User: Which surface does this minibinder cover on its target, bacterial large ribosomal subunit protein uL10?

Target: MPKTKQQKKEILNNLSEKISRAKAVVFARFRGLGVRENEELRKKLKQENSEYFVAKKTLMDLAFKDLKIDGLEPRELEGRVAAIFGYDDEVAPARIIKDFKKEHPVENGQEEKIDFAGGILENKFISAEKVKELSELPSKQELYAKIVGSINAPVSGFVNVLAGNIRKLVYVLKAIEEKKN

Starting binder: SEEEELQKELDAIVEEAIKETKDPKEAIEIVMERAKKLAVKAQENGKFNEEIFIDALQKALKKLIKYLQ

The two are predicted to dock like this:
């Protein structure tokens, strides 16, 4: 039974509210995502103050119609597309989807259960490929580990000693080679 | 301010990385390696603040992806 005019209006109002709060939107297409996988994905998104909403193209088109998003064409939202809203971190939706796909690999020869369809960043539509590139950005936690780890390691003293030992090692190796000849 | 100067330095690292490669993964690696050197230098000068540095680096990396066409 098709949704009533009132039901569609409530869905559009809900979507409009989410769009106004979101720092980024990632669009994804689903294929055969099970109930458990869906629940796991929703939990991971919630942990990063993100969520996804599945709607038909017509409702998505109506929700985004008046936002004048640069480069968003009706065909970019074709089919059944989930909108993943990131409220705190523009990168989190893309990264969570990437990590989820990595944790739930498909068998050889099967199509992926979830693919990027594009996204919205700073009121501009971005391609699925650009969303994939965005997903490769390190998390804030990874940045802390890499940057603070570099500062706190006793690397300068160890590197200086190692560099000196490498020169001595090369010298010793040459001496050993000369003996064999 | 020191925060604005830090952001300008990290943004410059991004601009240089974009000139060196169009591969997003390679560009991120270049930025990370140079950012590590900048952080070490800031620590040696007594000017390193973890939260400020990481926030600025995160902003710069987002610009990197936006500018790679």
């Amino acid at each position: 039974m098709p949704k009533t005019k009132q039901q569609k209006k409530e869905i559009l109002n809900n979507l409009s509210e989410k769009i106004s709060r979101a720092k980024a939107v990632v669009f994804a297409r689903f294929r055969g995502l099970g109930v458990r996988e869906n629940e796991e994905l929703r939990k991971k998104l919630k942990q990063e103050n993100s969520e996804y909403f599945v709607a038909k193209k017509t409702l998505m088109d109506l929700a985004f119609k008046d936002l004048k998003i640069d480069g968003l064409e009706p065909r970019e939202l074709e089919g059944r597309v989930a909108a993943i809203f990131g409220y705190d971190d523009e990168v989190a939706p893309a990264r969570i989807i990437k990590d989820f796909k990595k944790e739930h690999p498909v068998e050889n020869g099967q199509e992926e259960k979830i693919d990027f369809a594009g996204g919205i960043l700073e009121n501009k539509f971005i391609s699925a490929e650009k969303v994939k590139e965005l997903s490769e950005l390190p998390s804030k936690q990874e940045l802390y580990a890499k940057i603070v780890g570099s500062i706190n390691a006793p690397v300068s003293g160890f590197v200086n000693v190692l560099a000196g030992n490498i020169r001595k090692l090369v010298y010793v190796l040459k001496a050993i080679e000369e003996k064999k000849n | 301010s020191e925060e604005e100067e830090l952001q300008k330095e990290l943004d410059a690292i991004v601009e240089e990385a974009i000139k060196e490669t169009k591969d997003p993964k390679e560009a991120i690696e270049i930025v990370m390696e140079r950012a590590k050197k900048l952080a070490v230098k800031a620590q040696e000068n007594g000017k390193f603040n973890e939260e400020i540095f990481i926030d600025a680096l995160q902003k710069a990396l987002k610009k990197l992806i936006k500018y790679l066409q």

Expert: Its second and third helices cover a largely hydrophobic strip of the target, including L137, L143, I147 and I151, bordered by charged residues such as E90, E122 and K140. Every structure and binding effect described here is computed, not measured. Each trial is compared with the template, the best design so far.

User: Which binds more tightly, the starting binder or its E51R/F53L variant?

Expert: Neither; they are predicted to be equivalent, so the template stays. In the third helix, position 51 only grazes the target's Y144 with either side chain. The smaller leucine gives up most of F53's contact with the target's I147, while new packing nearby may compensate.

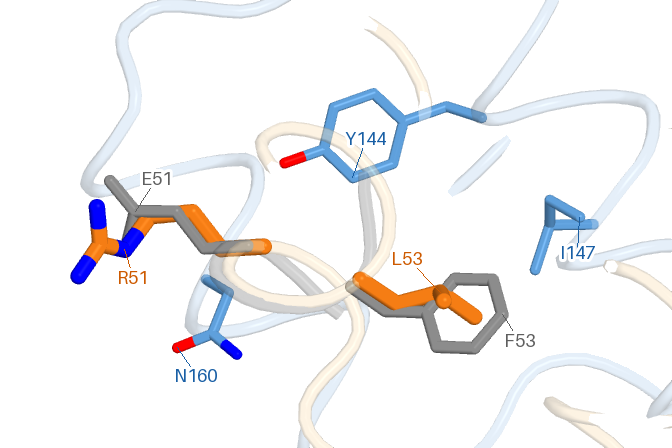
E51R/F53L near the target's Y144 and I147, with old side chains gray, new ones orange and target residues blue. Here and below, any dashes link polar atoms that lie close in one sampled model; only those that persist from model to model count as bonds in the text.

User: What would you anticipate from P24F/K66I?

Expert: A predicted improvement, making this the template. In the second helix, F24 keeps proline's contact with the target's E133 and also reaches L137. In the third, I66 trades lysine's salt bridge with E122 for packing against L121, E122 and K124. Both extend hydrophobic contact, a plausible benefit, but neither can be credited alone.

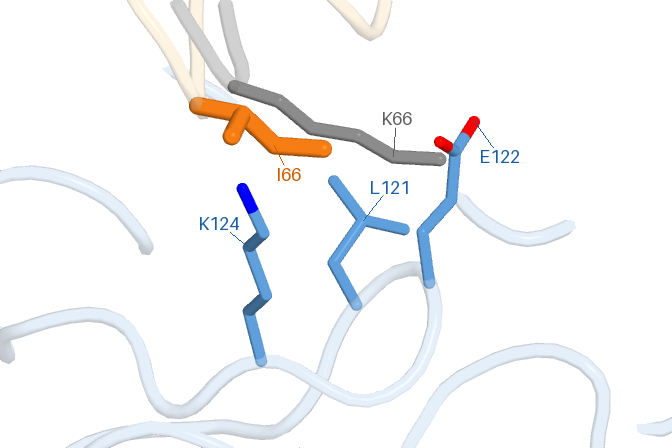
K66I beside the target's L121, E122 and K124.

User: Would K62A make the binder better?

Expert: Probably, yes: predicted binding improves, and K62A joins the template. Alanine loses salt bridges to the target's E90 and E122 but still packs against E90 and L121, and the binder's Q58 gains a hydrogen bond to D89. A small side chain may let the third helix settle more closely.

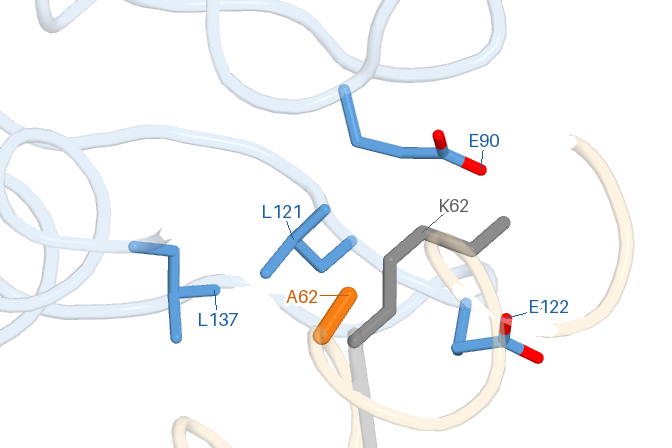
K62A among the target's E90, L121, E122 and L137.

User: Is binding preserved with L68N/Q69E?

Expert: No, it is predicted to fall, and the template stands. At the binder's tail, N68 makes a backbone hydrogen bond to the target's K130, which leucine only brushed. E69 grazes K130, whereas glutamine had no lasting contact. The binder's A62 loses E90, but the contacts do not clearly explain the decline.

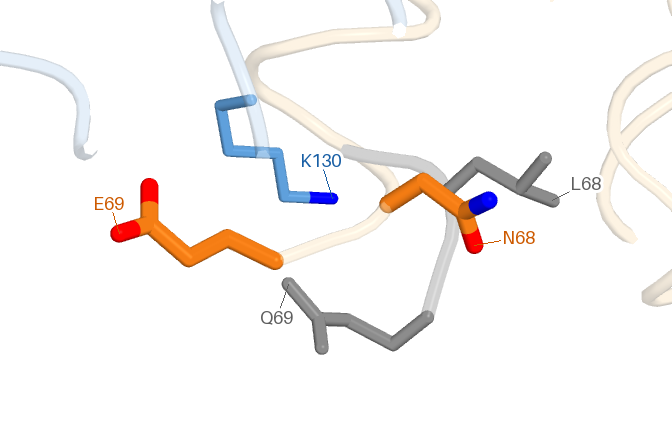
L68N/Q69E near the target's K130.

User: How does I65W compare with the template?

Expert: The template is predicted to bind far better. The binder's I65 nestles among the target's L121, K130, E133, L134 and L137. Tryptophan reaches I126 and hydrogen-bonds to E133, but loses L137 and the backbone hydrogen bond to K130. The binder's A62 also loses its packing, suggesting that the bulky ring displaces the helix.

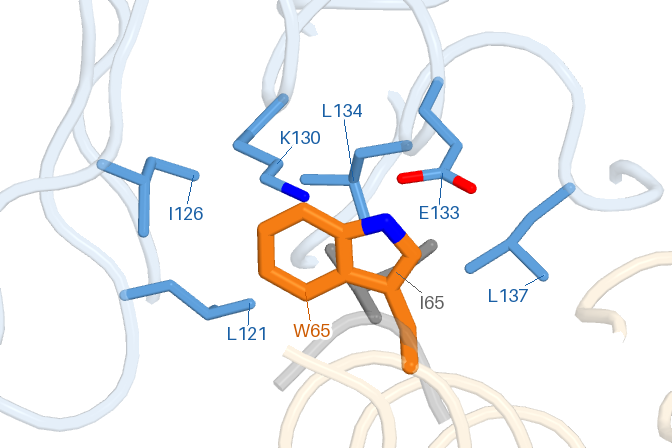
I65W among the target's L121, I126, K130, E133, L134 and L137.

User: What do you expect from A35V/E51A?

Expert: A predicted decline, so neither is kept. Valine in the second helix skims the target's I147 just as alanine did, and A51 loses a faint contact with Y144. Elsewhere, the binder's I28 loses P138 and Q58 loses L143. The helices may shift, though which change is responsible is unclear.

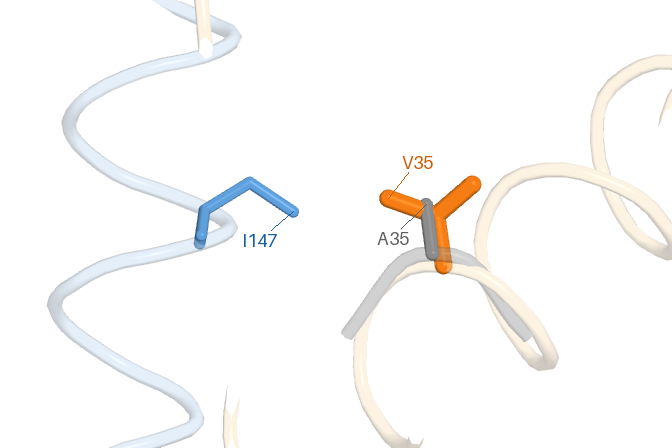
A35V beside the target's I147.

User: Would A39M/Y67Q help?

Expert: Probably not; predicted binding is worse, and the template stays. Methionine adds the target's I147 to alanine's contact with I151, but the binder's F48 loses I147, so it may merely displace a neighbour. Q67 also drops tyrosine's light touch on the target's K124.

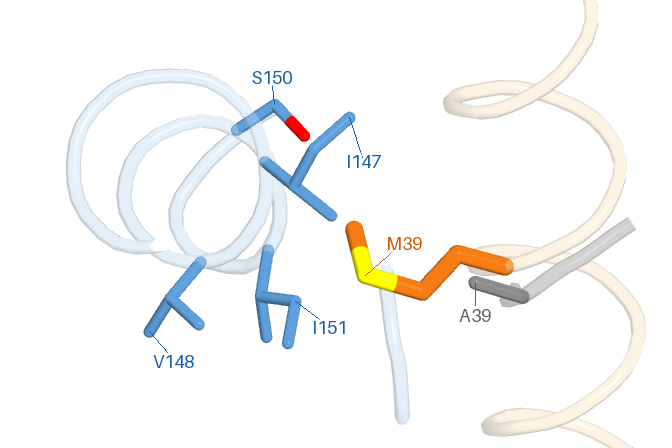
A39M near the target's I147, V148, S150 and I151.

User: Does Q43M/I54V preserve binding?

Expert: Essentially, yes, by prediction, leaving the template as it is. Methionine rests on the target's I151 as glutamine did. The shorter V54 loses I147 but retains K140, L143 and Y144, and other binder residues still cover I147.

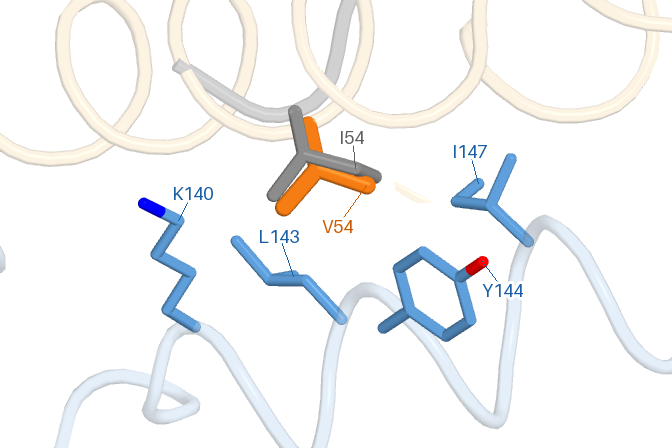
I54V against the target's K140, L143, Y144 and I147.

User: Which binds more tightly, V40K or the template?

Expert: They look equivalent in the predictions, so V40K is not adopted. Both side chains only graze the target's I151, although the binder's A39 loses that contact. This second-helix position seems peripheral enough to accept a charge.

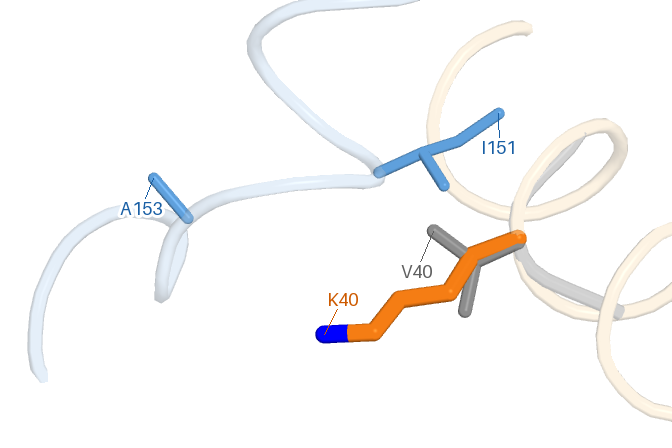
V40K near the target's I151 and A153.

User: What outcome would you anticipate for Q58N?

Expert: Essentially no predicted change, and Q58 stays. Glutamine hydrogen-bonds to the target's D89 and the backbone of E90, while packing on V91 and L143. Asparagine still bonds to D89 and E90 and trades V91 for K140. Either amide seems to suit this acidic loop.

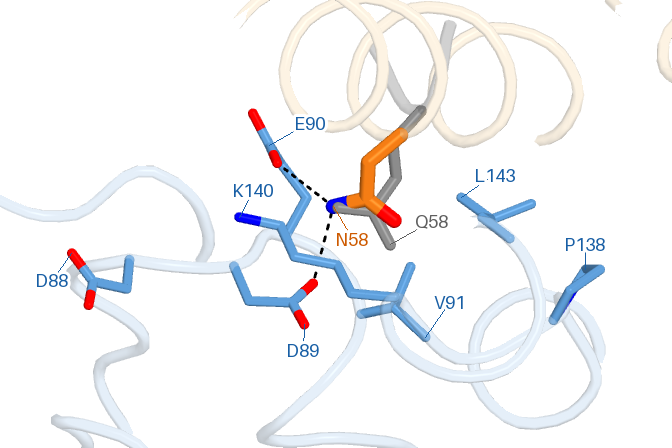
Q58N near the target's D89, E90, V91, K140 and L143.

User: Would I54E/I65V improve the binder?

Expert: Probably not; predicted binding is about level, and the template holds. Glutamate keeps only the target's Y144, losing isoleucine's packing on K140, L143 and I147, while V65 retains all of I65's partners. The contacts do not explain why that loss costs so little.

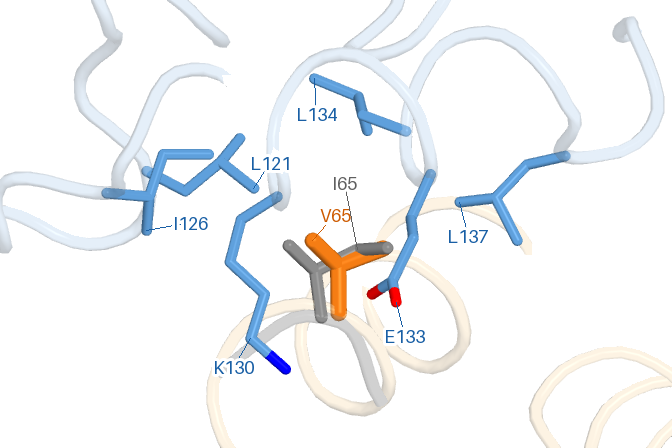
I65V, from I54E/I65V, among the target's L121, K130, E133, L134 and L137.

User: Is binding preserved with E50P/Q58N?

Expert: Yes, it is predicted to be about the same, with no new template. Proline packs on the target's Y144 where glutamate touched V148, and its position near the start of the third helix may make it tolerable. N58 again hydrogen-bonds to D89 and E90.

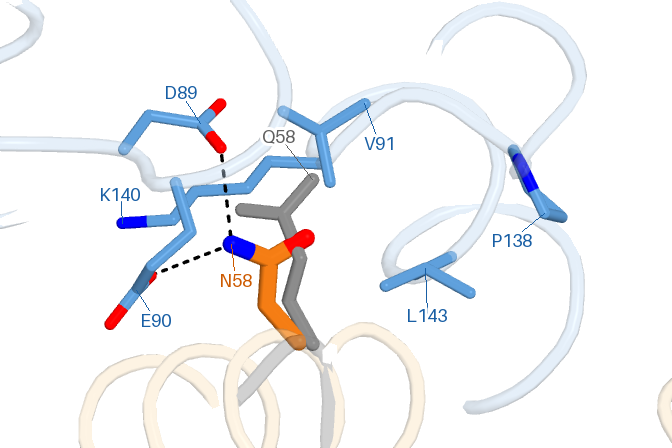
Q58N, from E50P/Q58N, near the target's D89, E90, K140 and L143.

User: Compare E51K with the template: which binds better?

Expert: Neither, according to the predictions, so E51 stays. Glutamate just brushes the target's Y144 and lysine makes no lasting contact, probably leaving the reversed charge facing solvent.

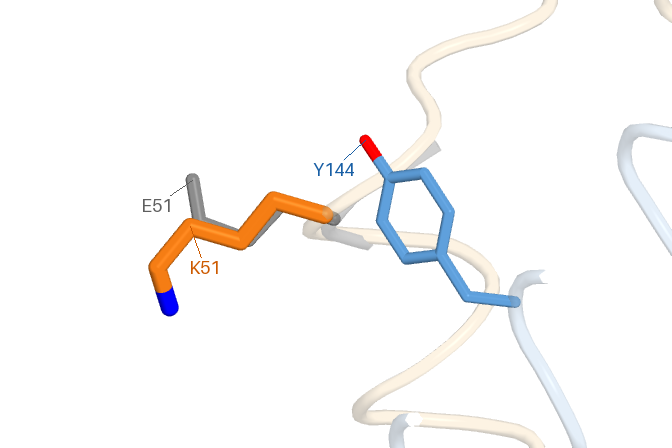
E51K near the target's Y144.

User: What would you expect from I65V alone?

Expert: Essentially unchanged predicted binding, so I65 remains. Valine keeps the same packing partners and the backbone hydrogen bond to the target's K130. Set beside tryptophan, this suggests the site accommodates compact, branched side chains much better than a large ring.

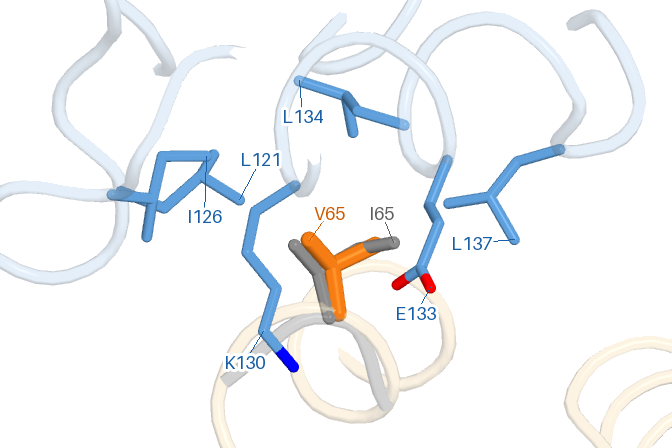
I65V alone among the target's L121, K130, E133, L134 and L137.

User: Would E50M/A62M make a better binder?

Expert: Probably not; it is predicted to be worse and is set aside. M50 adds the target's Y144 and I147 to glutamate's contact with V148. M62 touches E90 and L121 just as alanine did, while the binder's Q58 loses L143. Crowding at 62 would fit the lysine result, but this pair cannot establish it.

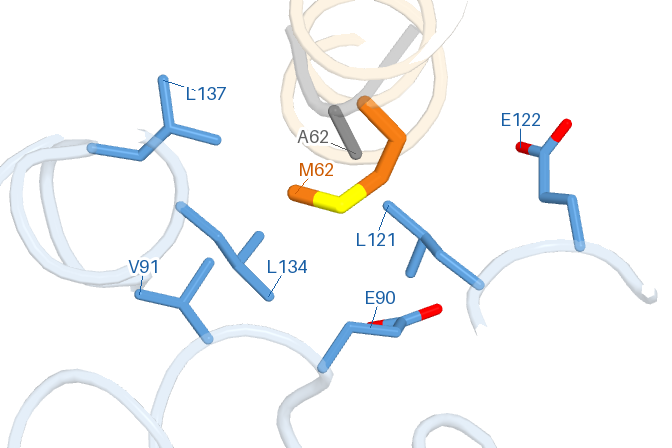
A62M near the target's E90, V91, L121 and E122.

User: Does binding hold up with F48V/L61R?

Expert: No, it is predicted to weaken, and the template stays. In the binder's loop, V48 keeps the target's I151 but loses phenylalanine's contact with I147. R61 retains leucine's contact with L143, adding L137, a salt bridge to E90 and a hydrogen bond to P138's backbone. However, the binder's Q58 loses L143 and its bond to D89. Lost aromatic packing or a charge among leucines could each be costly.

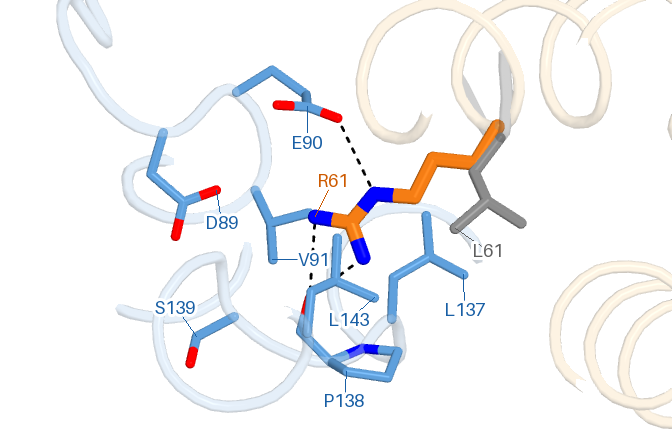
L61R near the target's D89, E90, L137, P138 and L143.

User: Which design is best overall, and what does this target want?

Expert: The P24F/K62A/K66I design, predicted to bind far better than the start: SEEEELQKELDAIVEEAIKETKDFKEAIEIVMERAKKLAVKAQENGKFNEEIFIDALQKALAKLIIYLQ

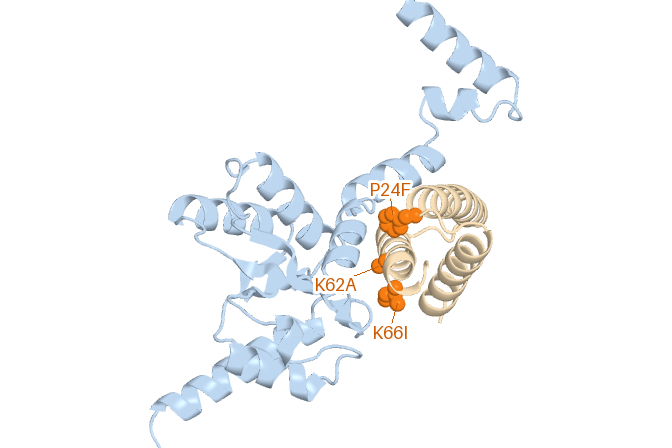
The final complex, with the target pale blue, the binder pale orange and side chains that differ from the start as orange spheres.

The predictions favor hydrophobic coverage of the target's strip: binder M32, F48, L57 and L61 over L143, I147 and I151, and I28 on L137 and P138. They favor F24 and I66 as a pair, reaching the target's L137 and L121. On the binder's third helix, they favor alanine over lysine at 62, isoleucine or valine at 65, and either amide at 58 facing the acidic loop. Binder positions 40, 51 and 54 appear tolerant.

The clearest thing to avoid is tryptophan at 65. Variants with extra bulk at 35, 39 or 62, arginine at 61, or a more polar tail also have weaker predicted binding, though each carries paired changes. Extra contacts and salt bridges do not by themselves earn a better prediction.